Variants of a minibinder against a bacterial DUF35 protein

The target was a bacterial DUF35 domain-containing protein, possibly a single domain of it.

Target sequence: MSYNDLTPTPDADSKPFWEGCRNHELLFQKCAACGEIRWPPGILCPHCHSREVEMVRSGGKGTIYSYVIYHQPFHPEFADKVPYVVAIVELEEGPMLITNIVECPHESLACDMPVRVHWDDVSEECTLPKFRPV

Its site combined an exposed strand edge, a neighbouring hydrophobic surface and loops rich in aromatic residues. A 77-residue minibinder met these mainly with its first strand, its second helix and the loop before that helix.

Starting design: GSFFKERVEAYTEYFEKSKPYPVPAIEAAILLAIIEKAENGGDPSSMVPDDEYIYIEAEFRPRKNRKIKVTLTAKNQ

Co-folded model of the target and the binder:
């Protein structure tokens, strides 16, 4: 089994984000009317409802907003990876991503901890934006 | 109990239908369910039924920007 829930299925709104990831670029929608930088992507700005959008590149830096250390797997692809970390990462630009924290001793994890993007090239066609300590 | 299962199932369905994320829907759902319980003034450990074992550790910021750390373990025997 080579495909799973760890490999996203892009739609029209999220396709530019995932294409950016393959190029190691973290791209977010920015509302052209009010300037809100957002995730997840969508047709309308959730703040002002404008349809006008541009793509902006994040520097890939943020902080841990919250996290869970899973000492048991809930998804089969994580059976060999226990314990593993899923976190909400708040990017400096504002968006929040739910992703893995890697290369971090779990006893060192803390909210507000600075992190930077760590690109996980899962396959030729899929790269995941994970995060690690600065 | 049934609150944990119901909320995790609801968040999982939402994530599977709304947007692809870099993590599986179930893990994102568990994180959000725990945050929701704590932000509503509850104890996230009370979400685990007496007859189940769930071993996770979580830390998150409450609505008032205060940190809460919680460890969820199976029933206390």
């Amino acid at each position: 089994m080579s495909y799973n829930d760890l490999t996203p299925t892009p739609d029209a709104d999220s396709k530019p984000f995932w294409e950016g990831c393959r190029n190691h670029e973290l791209l977010f929608q920015k509302c052209a009317a009010c300037g809100e930088i957002r995730w997840p992507p969508g047709i309308l700005c959730p703040h002002c409802h404008s349809r006008e959008v541009e793509m902006v590149r994040s520097g890939g830096k943020g902080t841990i907003y919250s996290y869970v250390i899973y000492h048991q797997p809930f998804h089969p692809e994580f059976a060999d990876k226990v314990p593993y970390v899923v976190a909400i990462v708040e990017l400096e630009e504002g968006p929040m991503l739910i992703t893995n924290i890697v290369e971090c001793p779990h006893e060192s994890l803390a909210c507000d901890m600075p992190v930077r993007v760590h690109w996980d090239d899962v396959s030729e066609e899929c790269t995941l934006p994970k995060f690690r300590p600065v | 109990g049934s609150f944990f299962k119901e909320r995790v199932e609801a968040y999982t369905e939402y994530f599977e239908k709304s947007k692809p994320y870099p993590v599986p829907a179930i893990e994102a759902a568990i994180l959000l369910a725990i945050i929701e319980k704590a932000e509503n003034g509850g104890d996230p450990s009370s979400m685990v039924p007496d007859d189940e074992y769930i071993y996770i550790e979580a830390e998150f910021r409450p609505r008032k920007n205060r940190k809460i750390k919680v460890t969820l373990t199976a029933k206390n025997q």

All structures and changes in binding described here were computed, and none was measured. Each step was made on, and compared with, the best design so far, called the reference. Replacements always name binder residues.

Step 1. Pro20Asp in the loop and Ile26Arg in the second helix left the modelled interface about level. Proline had rested against target Pro8, Thr9 and Pro10; aspartate instead hydrogen-bonded to target Ser14 but approached the like charge of target Asp11, effects that may have offset each other. Arginine kept the contact with target Phe74.

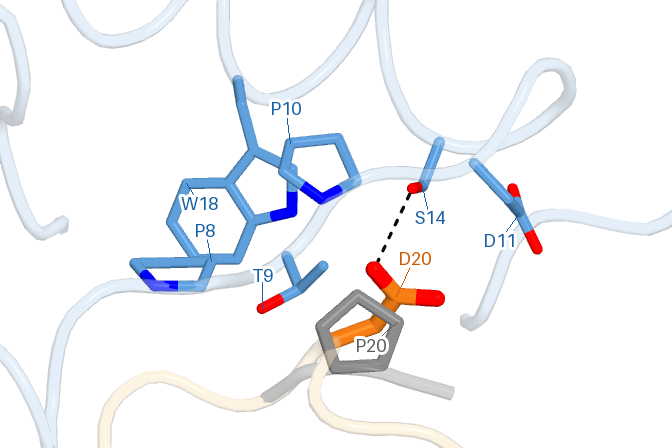
Pro20Asp near target Pro8, Asp11 and Ser14, with the old side chain gray, the new one orange and target residues blue. These views use one predicted model apiece and draw its polar contacts as dashes; the text goes by what most predictions agree on, which may be fewer bonds.

Step 2. Phe60His, in the first strand, had little effect on predicted binding. Phenylalanine had lain against target Ser66. The polar histidine added a hydrogen bond to it and reached target Tyr65, to no evident advantage.

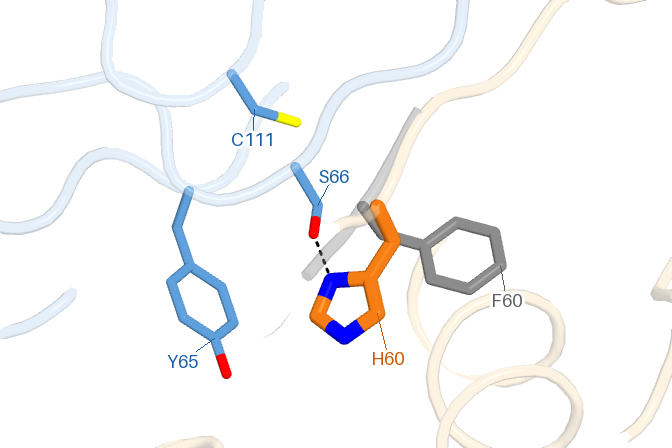
Phe60His beside target Tyr65, Ser66 and Cys111.

Step 3. With Phe60Ile, the modelled interface improved greatly, and this variant became the reference. Isoleucine still met target Ser66, while the backbone of binder Arg61 gained a hydrogen bond to that serine and binder Ile54 reached target Phe74. A β-branched side chain, well suited to strands, may have seated this segment better than either ring.

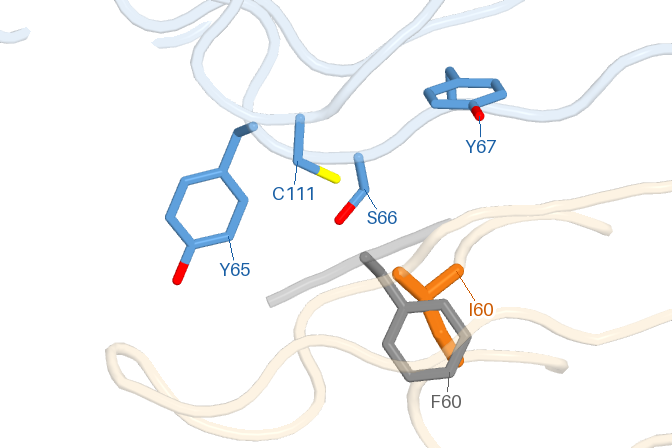
Phe60Ile beside target Tyr65, Ser66 and Tyr67.

Step 4. Lys19Gly in the loop and Leu32Met in the second helix were together predicted to improve binding, and both were carried forward. Lysine had no stable partner in the reference and glycine only grazed target Asp11; methionine, like leucine, just brushed target Ile88. These contacts did not explain the gain, and neither replacement could be credited alone.

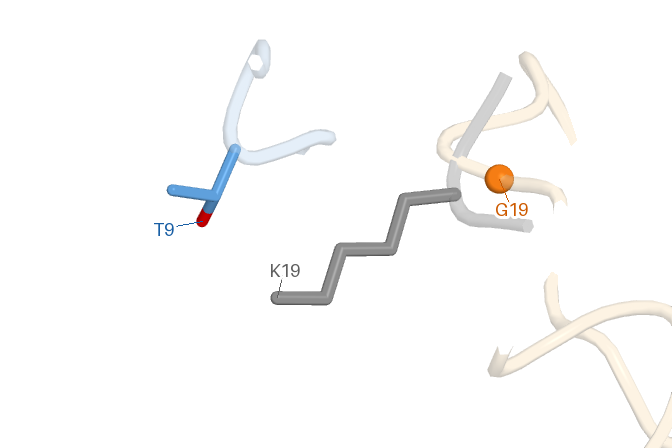
Lys19Gly near target Thr9.

Step 5. The modelled interface deteriorated with Phe15Leu in the first helix and Glu59Phe in the strand. Position 59 kept its backbone pairing with target Tyr67 but lost glutamate's hydrogen bonds to that tyrosine and to the backbone of target Cys111, which a phenyl ring cannot replace. Leucine gave up a faint contact with target Ile98 and may also have contributed.

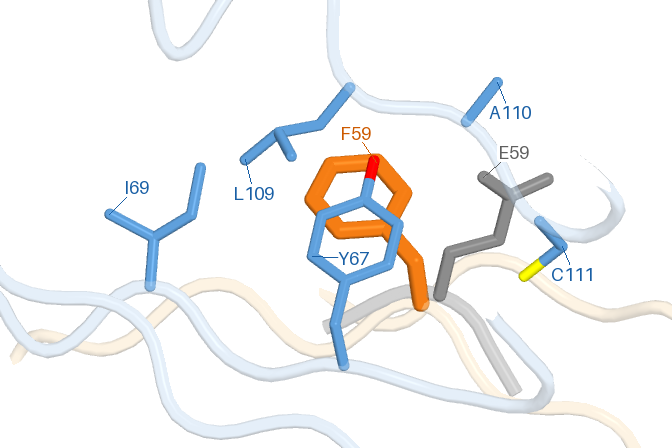
Glu59Phe among target Tyr67, Ile69 and Cys111.

Step 6. Two loop replacements, Pro22Ser and Ile54Glu, were predicted to impair binding severely. Proline had nestled among target Trp18, Thr99 and Pro129, whereas serine met only target Leu128. Glutamate stayed by target Gln72 but lost target Phe74, and the binder shifted on the site. Polar side chains probably suited these largely nonpolar surfaces poorly, though the two effects were not separated.

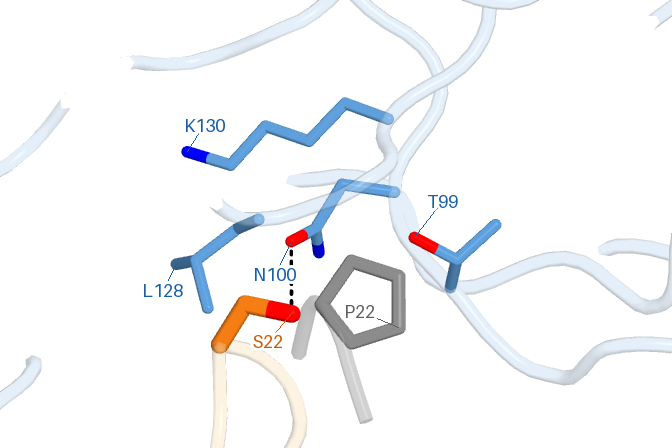
Pro22Ser near target Thr99 and Leu128, with the old binder laid onto the new pose.

Step 7. Glu59Lys alone was predicted to impair binding. Backbone pairing survived, but the side-chain hydrogen bonds to target Tyr67 and Cys111 disappeared, as in step 5. Lysine's amine cannot accept hydrogen bonds, which suggested that the carboxylate mattered here.

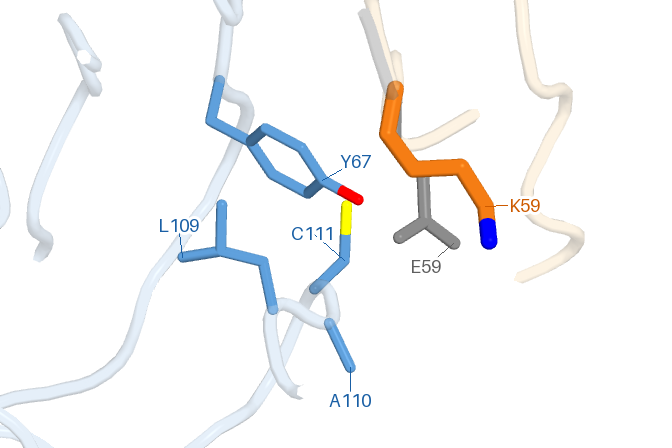
Glu59Lys beside target Tyr67 and Cys111.

Step 8. Ala25Pro, in the second helix, made no appreciable difference to the modelled interface. Neither residue held a lasting contact with the target, and the reference stood.

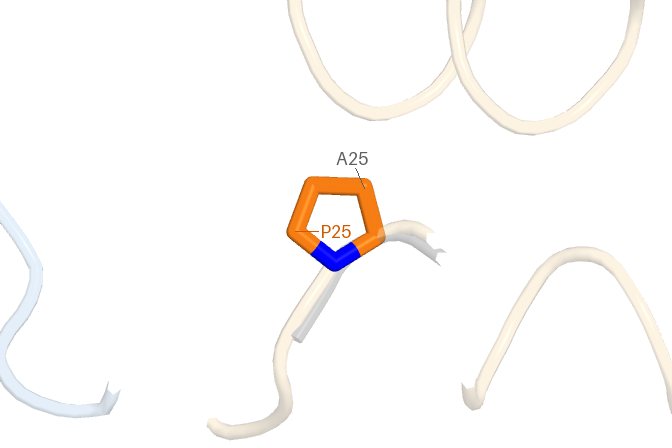
Ala25Pro, with no target residue close enough to be drawn.

Step 9. Predicted binding held steady with Glu27Leu in the second helix and Glu57Thr in the strand. Leucine lost a hydrogen bond to target Tyr84 but still lay against that ring and target Tyr70 and Phe78, so filling this space may have mattered more than polarity. Threonine preserved the backbone pairing with target Ile69 and a hydrogen bond to target His71.

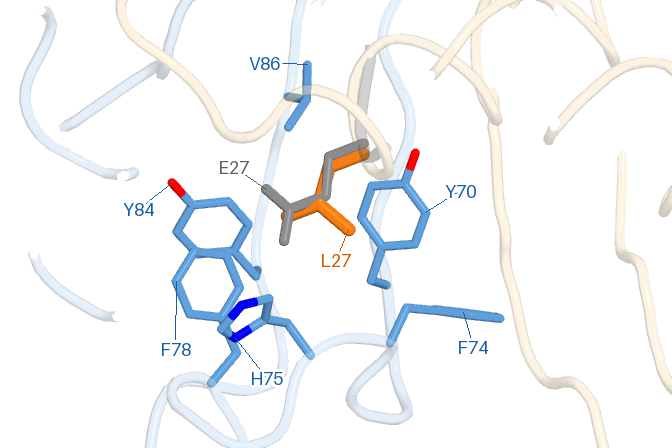
Glu27Leu among target Tyr70, Phe78 and Tyr84.

Step 10. Tyr21Ala and Tyr53Thr, both in loops, neither improved nor impaired predicted binding. Removing the ring at 21 cost contacts with target Trp39 and Ile98, while position 53 gained a backbone hydrogen bond to target Gln72. Either the ring contributed little or its loss was compensated.

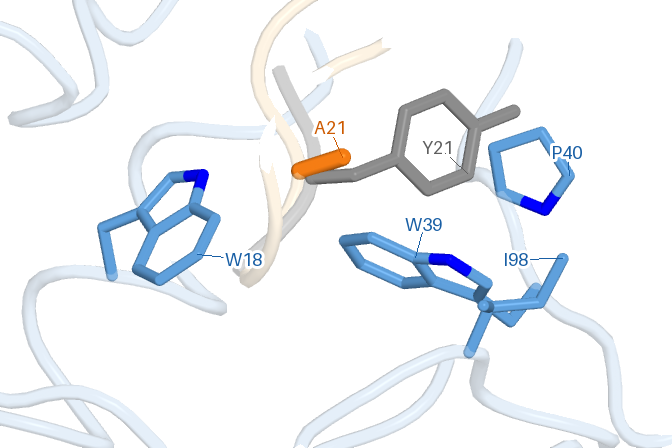
Tyr21Ala near target Trp18, Trp39 and Ile98.

Step 11. After the loop replacements Pro20Leu and Ile54Val, the modelled interface was about as good as before. Leucine exchanged proline's contacts, including target Pro8 and Trp18, for target Pro40. The shorter valine no longer reached target Phe74 but made a backbone hydrogen bond to target Gln72.

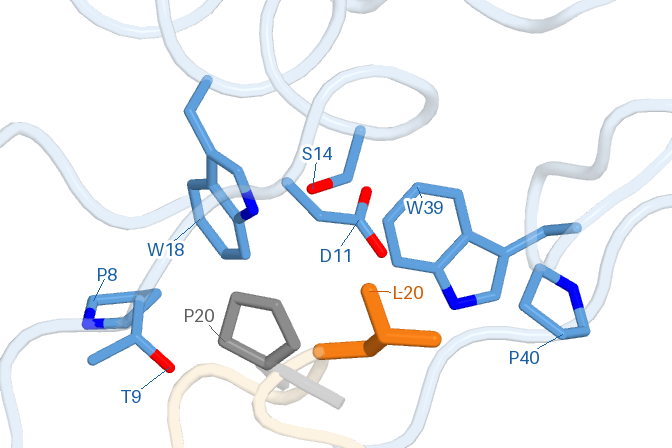
Pro20Leu near target Pro8, Trp18 and Pro40.

Step 12. The modelled interface deteriorated sharply with Tyr55Leu and Glu57Gly in the strand. Both kept their backbone pairing, but position 55 lost a hydrogen bond to target Gln72, and glycine had no side chain to offer target Ile69 and His71. Its flexibility may also have loosened the strand, although neither replacement was tried alone.

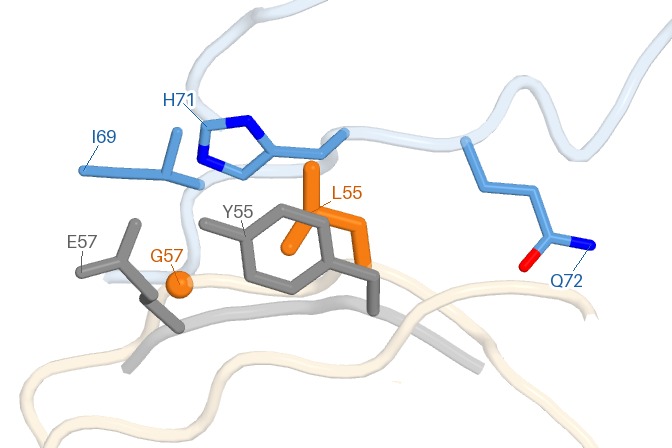
Tyr55Leu and Glu57Gly opposite target Ile69, His71 and Gln72.

Step 13. Ile35Ser, in the second helix, was predicted to impair binding. Isoleucine had only skimmed target Ser66 and Ile88, and serine engaged neither. So small a loss hardly explained the result; the hydrophobic side chain may have supported the binder's own fold.

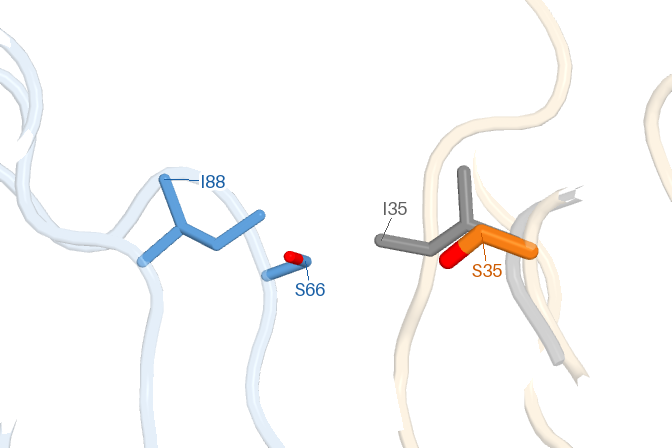
Ile35Ser near target Ser66 and Ile88.

Step 14. Ile60Val left predicted binding essentially unchanged, and isoleucine stayed. Valine sat against target Ser66, consistent with this strand position favoring a compact, β-branched residue.

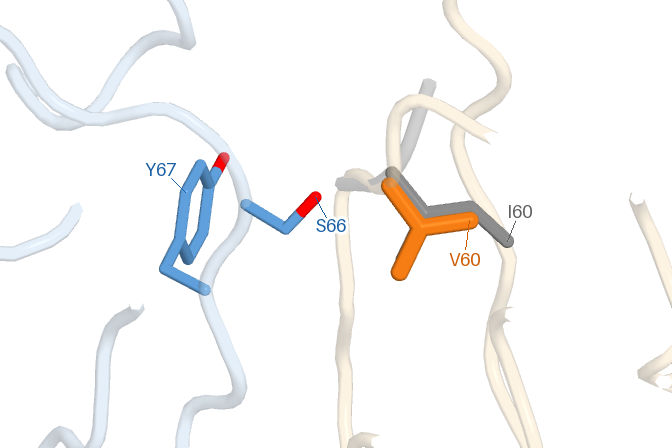
Ile60Val beside target Ser66 and Tyr67.

Step 15. When Ala25Pro was combined with Arg63Asp, in the loop after the strand, the modelled interface improved, and both entered the reference. Neither position had a persistent target contact before or after, so the cause remained unclear. Since Ala25Pro alone had been neutral, the gain probably came from Arg63Asp or from the combination.

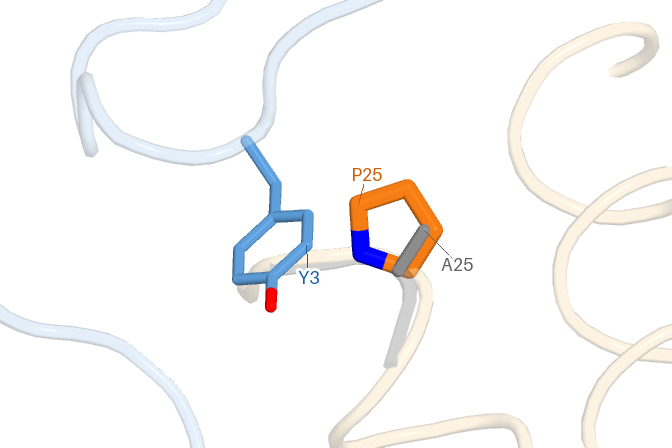
Ala25Pro near target Tyr3.

Step 16. Glu57Thr and Glu59His in the strand were predicted to impair binding greatly. Threonine kept its hydrogen bonds but lost close packing with target Ile69 and His71. Histidine still bonded to target Tyr67 but lost target Cys111 altogether. Glu57Thr had been tolerated in step 9, in different company, which pointed to position 59 or to weakening both neighbours at once.

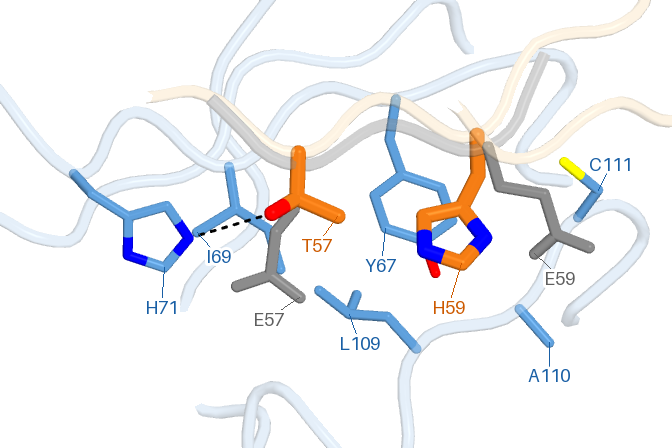
Glu59His and Glu57Thr along target Tyr67, Ile69, His71 and Cys111.

Step 17. Ile26Phe in the second helix and Lys67Val in a loop were predicted to be about neutral. Phenylalanine preserved the contact with target Phe74. Valine remained against target Cys111 but gave up the salt bridge to target Asp112, which appeared dispensable in this pair.

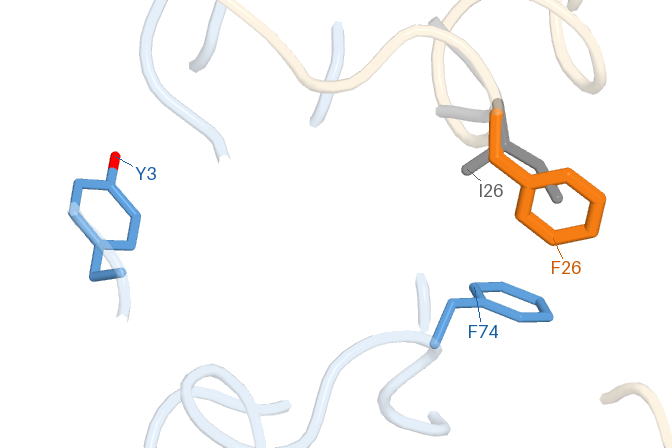
Ile26Phe near target Tyr3 and Phe74.

Step 18. Pro20Met with Lys67Val left the modelled interface on a par with the reference. Methionine traded proline's contacts for target Ser14, Trp39, Pro40 and Pro41, and binder Gly19 gained a backbone hydrogen bond with target Thr9. The salt bridge to target Asp112 was again lost without evident cost.

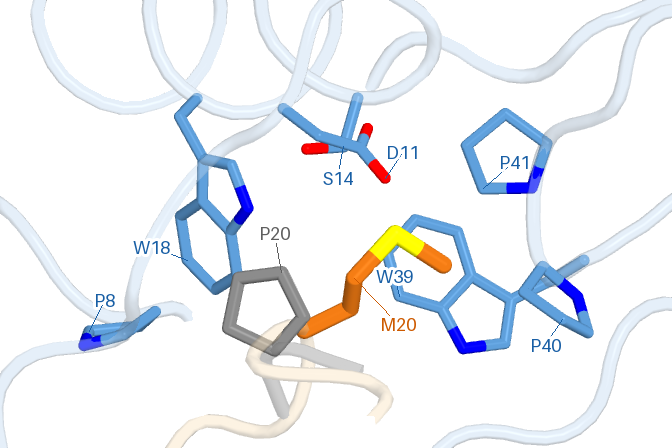
Pro20Met near target Ser14, Trp39, Pro40 and Pro41.

The best design was the reference from step 15, carrying Lys19Gly, Ala25Pro, Leu32Met, Phe60Ile and Arg63Asp. It was predicted to bind far better than the start, and its interface was modelled with confidence.

Final design: GSFFKERVEAYTEYFEKSGPYPVPPIEAAILMAIIEKAENGGDPSSMVPDDEYIYIEAEIRPDKNRKIKVTLTAKNQ

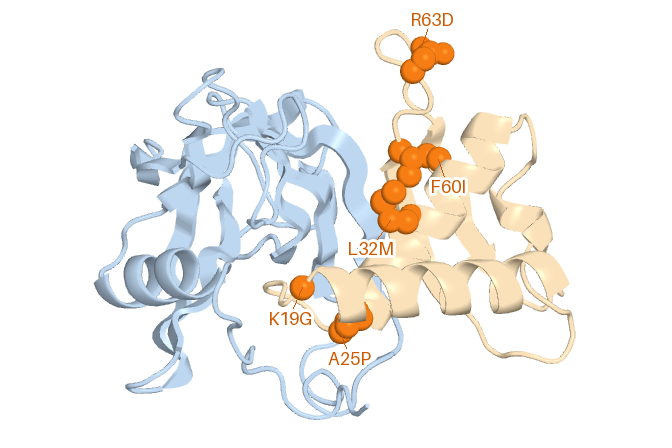
The final complex, with the target pale blue, the binder pale orange and side chains that differ from the start as orange spheres.

The predictions favored a binder strand pairing through positions 55, 57 and 59 with target His71, Ile69 and Tyr67. Backbone pairing alone was not enough: the preferred strand had glutamate at 59, reaching target Cys111, tyrosine at 55, a hydrogen-bonding side chain at 57, and isoleucine or valine rather than a ring at 60. Alongside it, binder Pro22, Val23, Pro24, Ile30 and Leu31 covered nonpolar surface, glutamate or leucine at 27 filled the space by target Tyr84, and isoleucine was preferred to serine at 35. Binder positions 20, 21, 26 and 67 tolerated varied side chains. The predictions argued against replacing binder Glu59, making positions 22 and 54 polar together, or combining leucine at 55 with glycine at 57.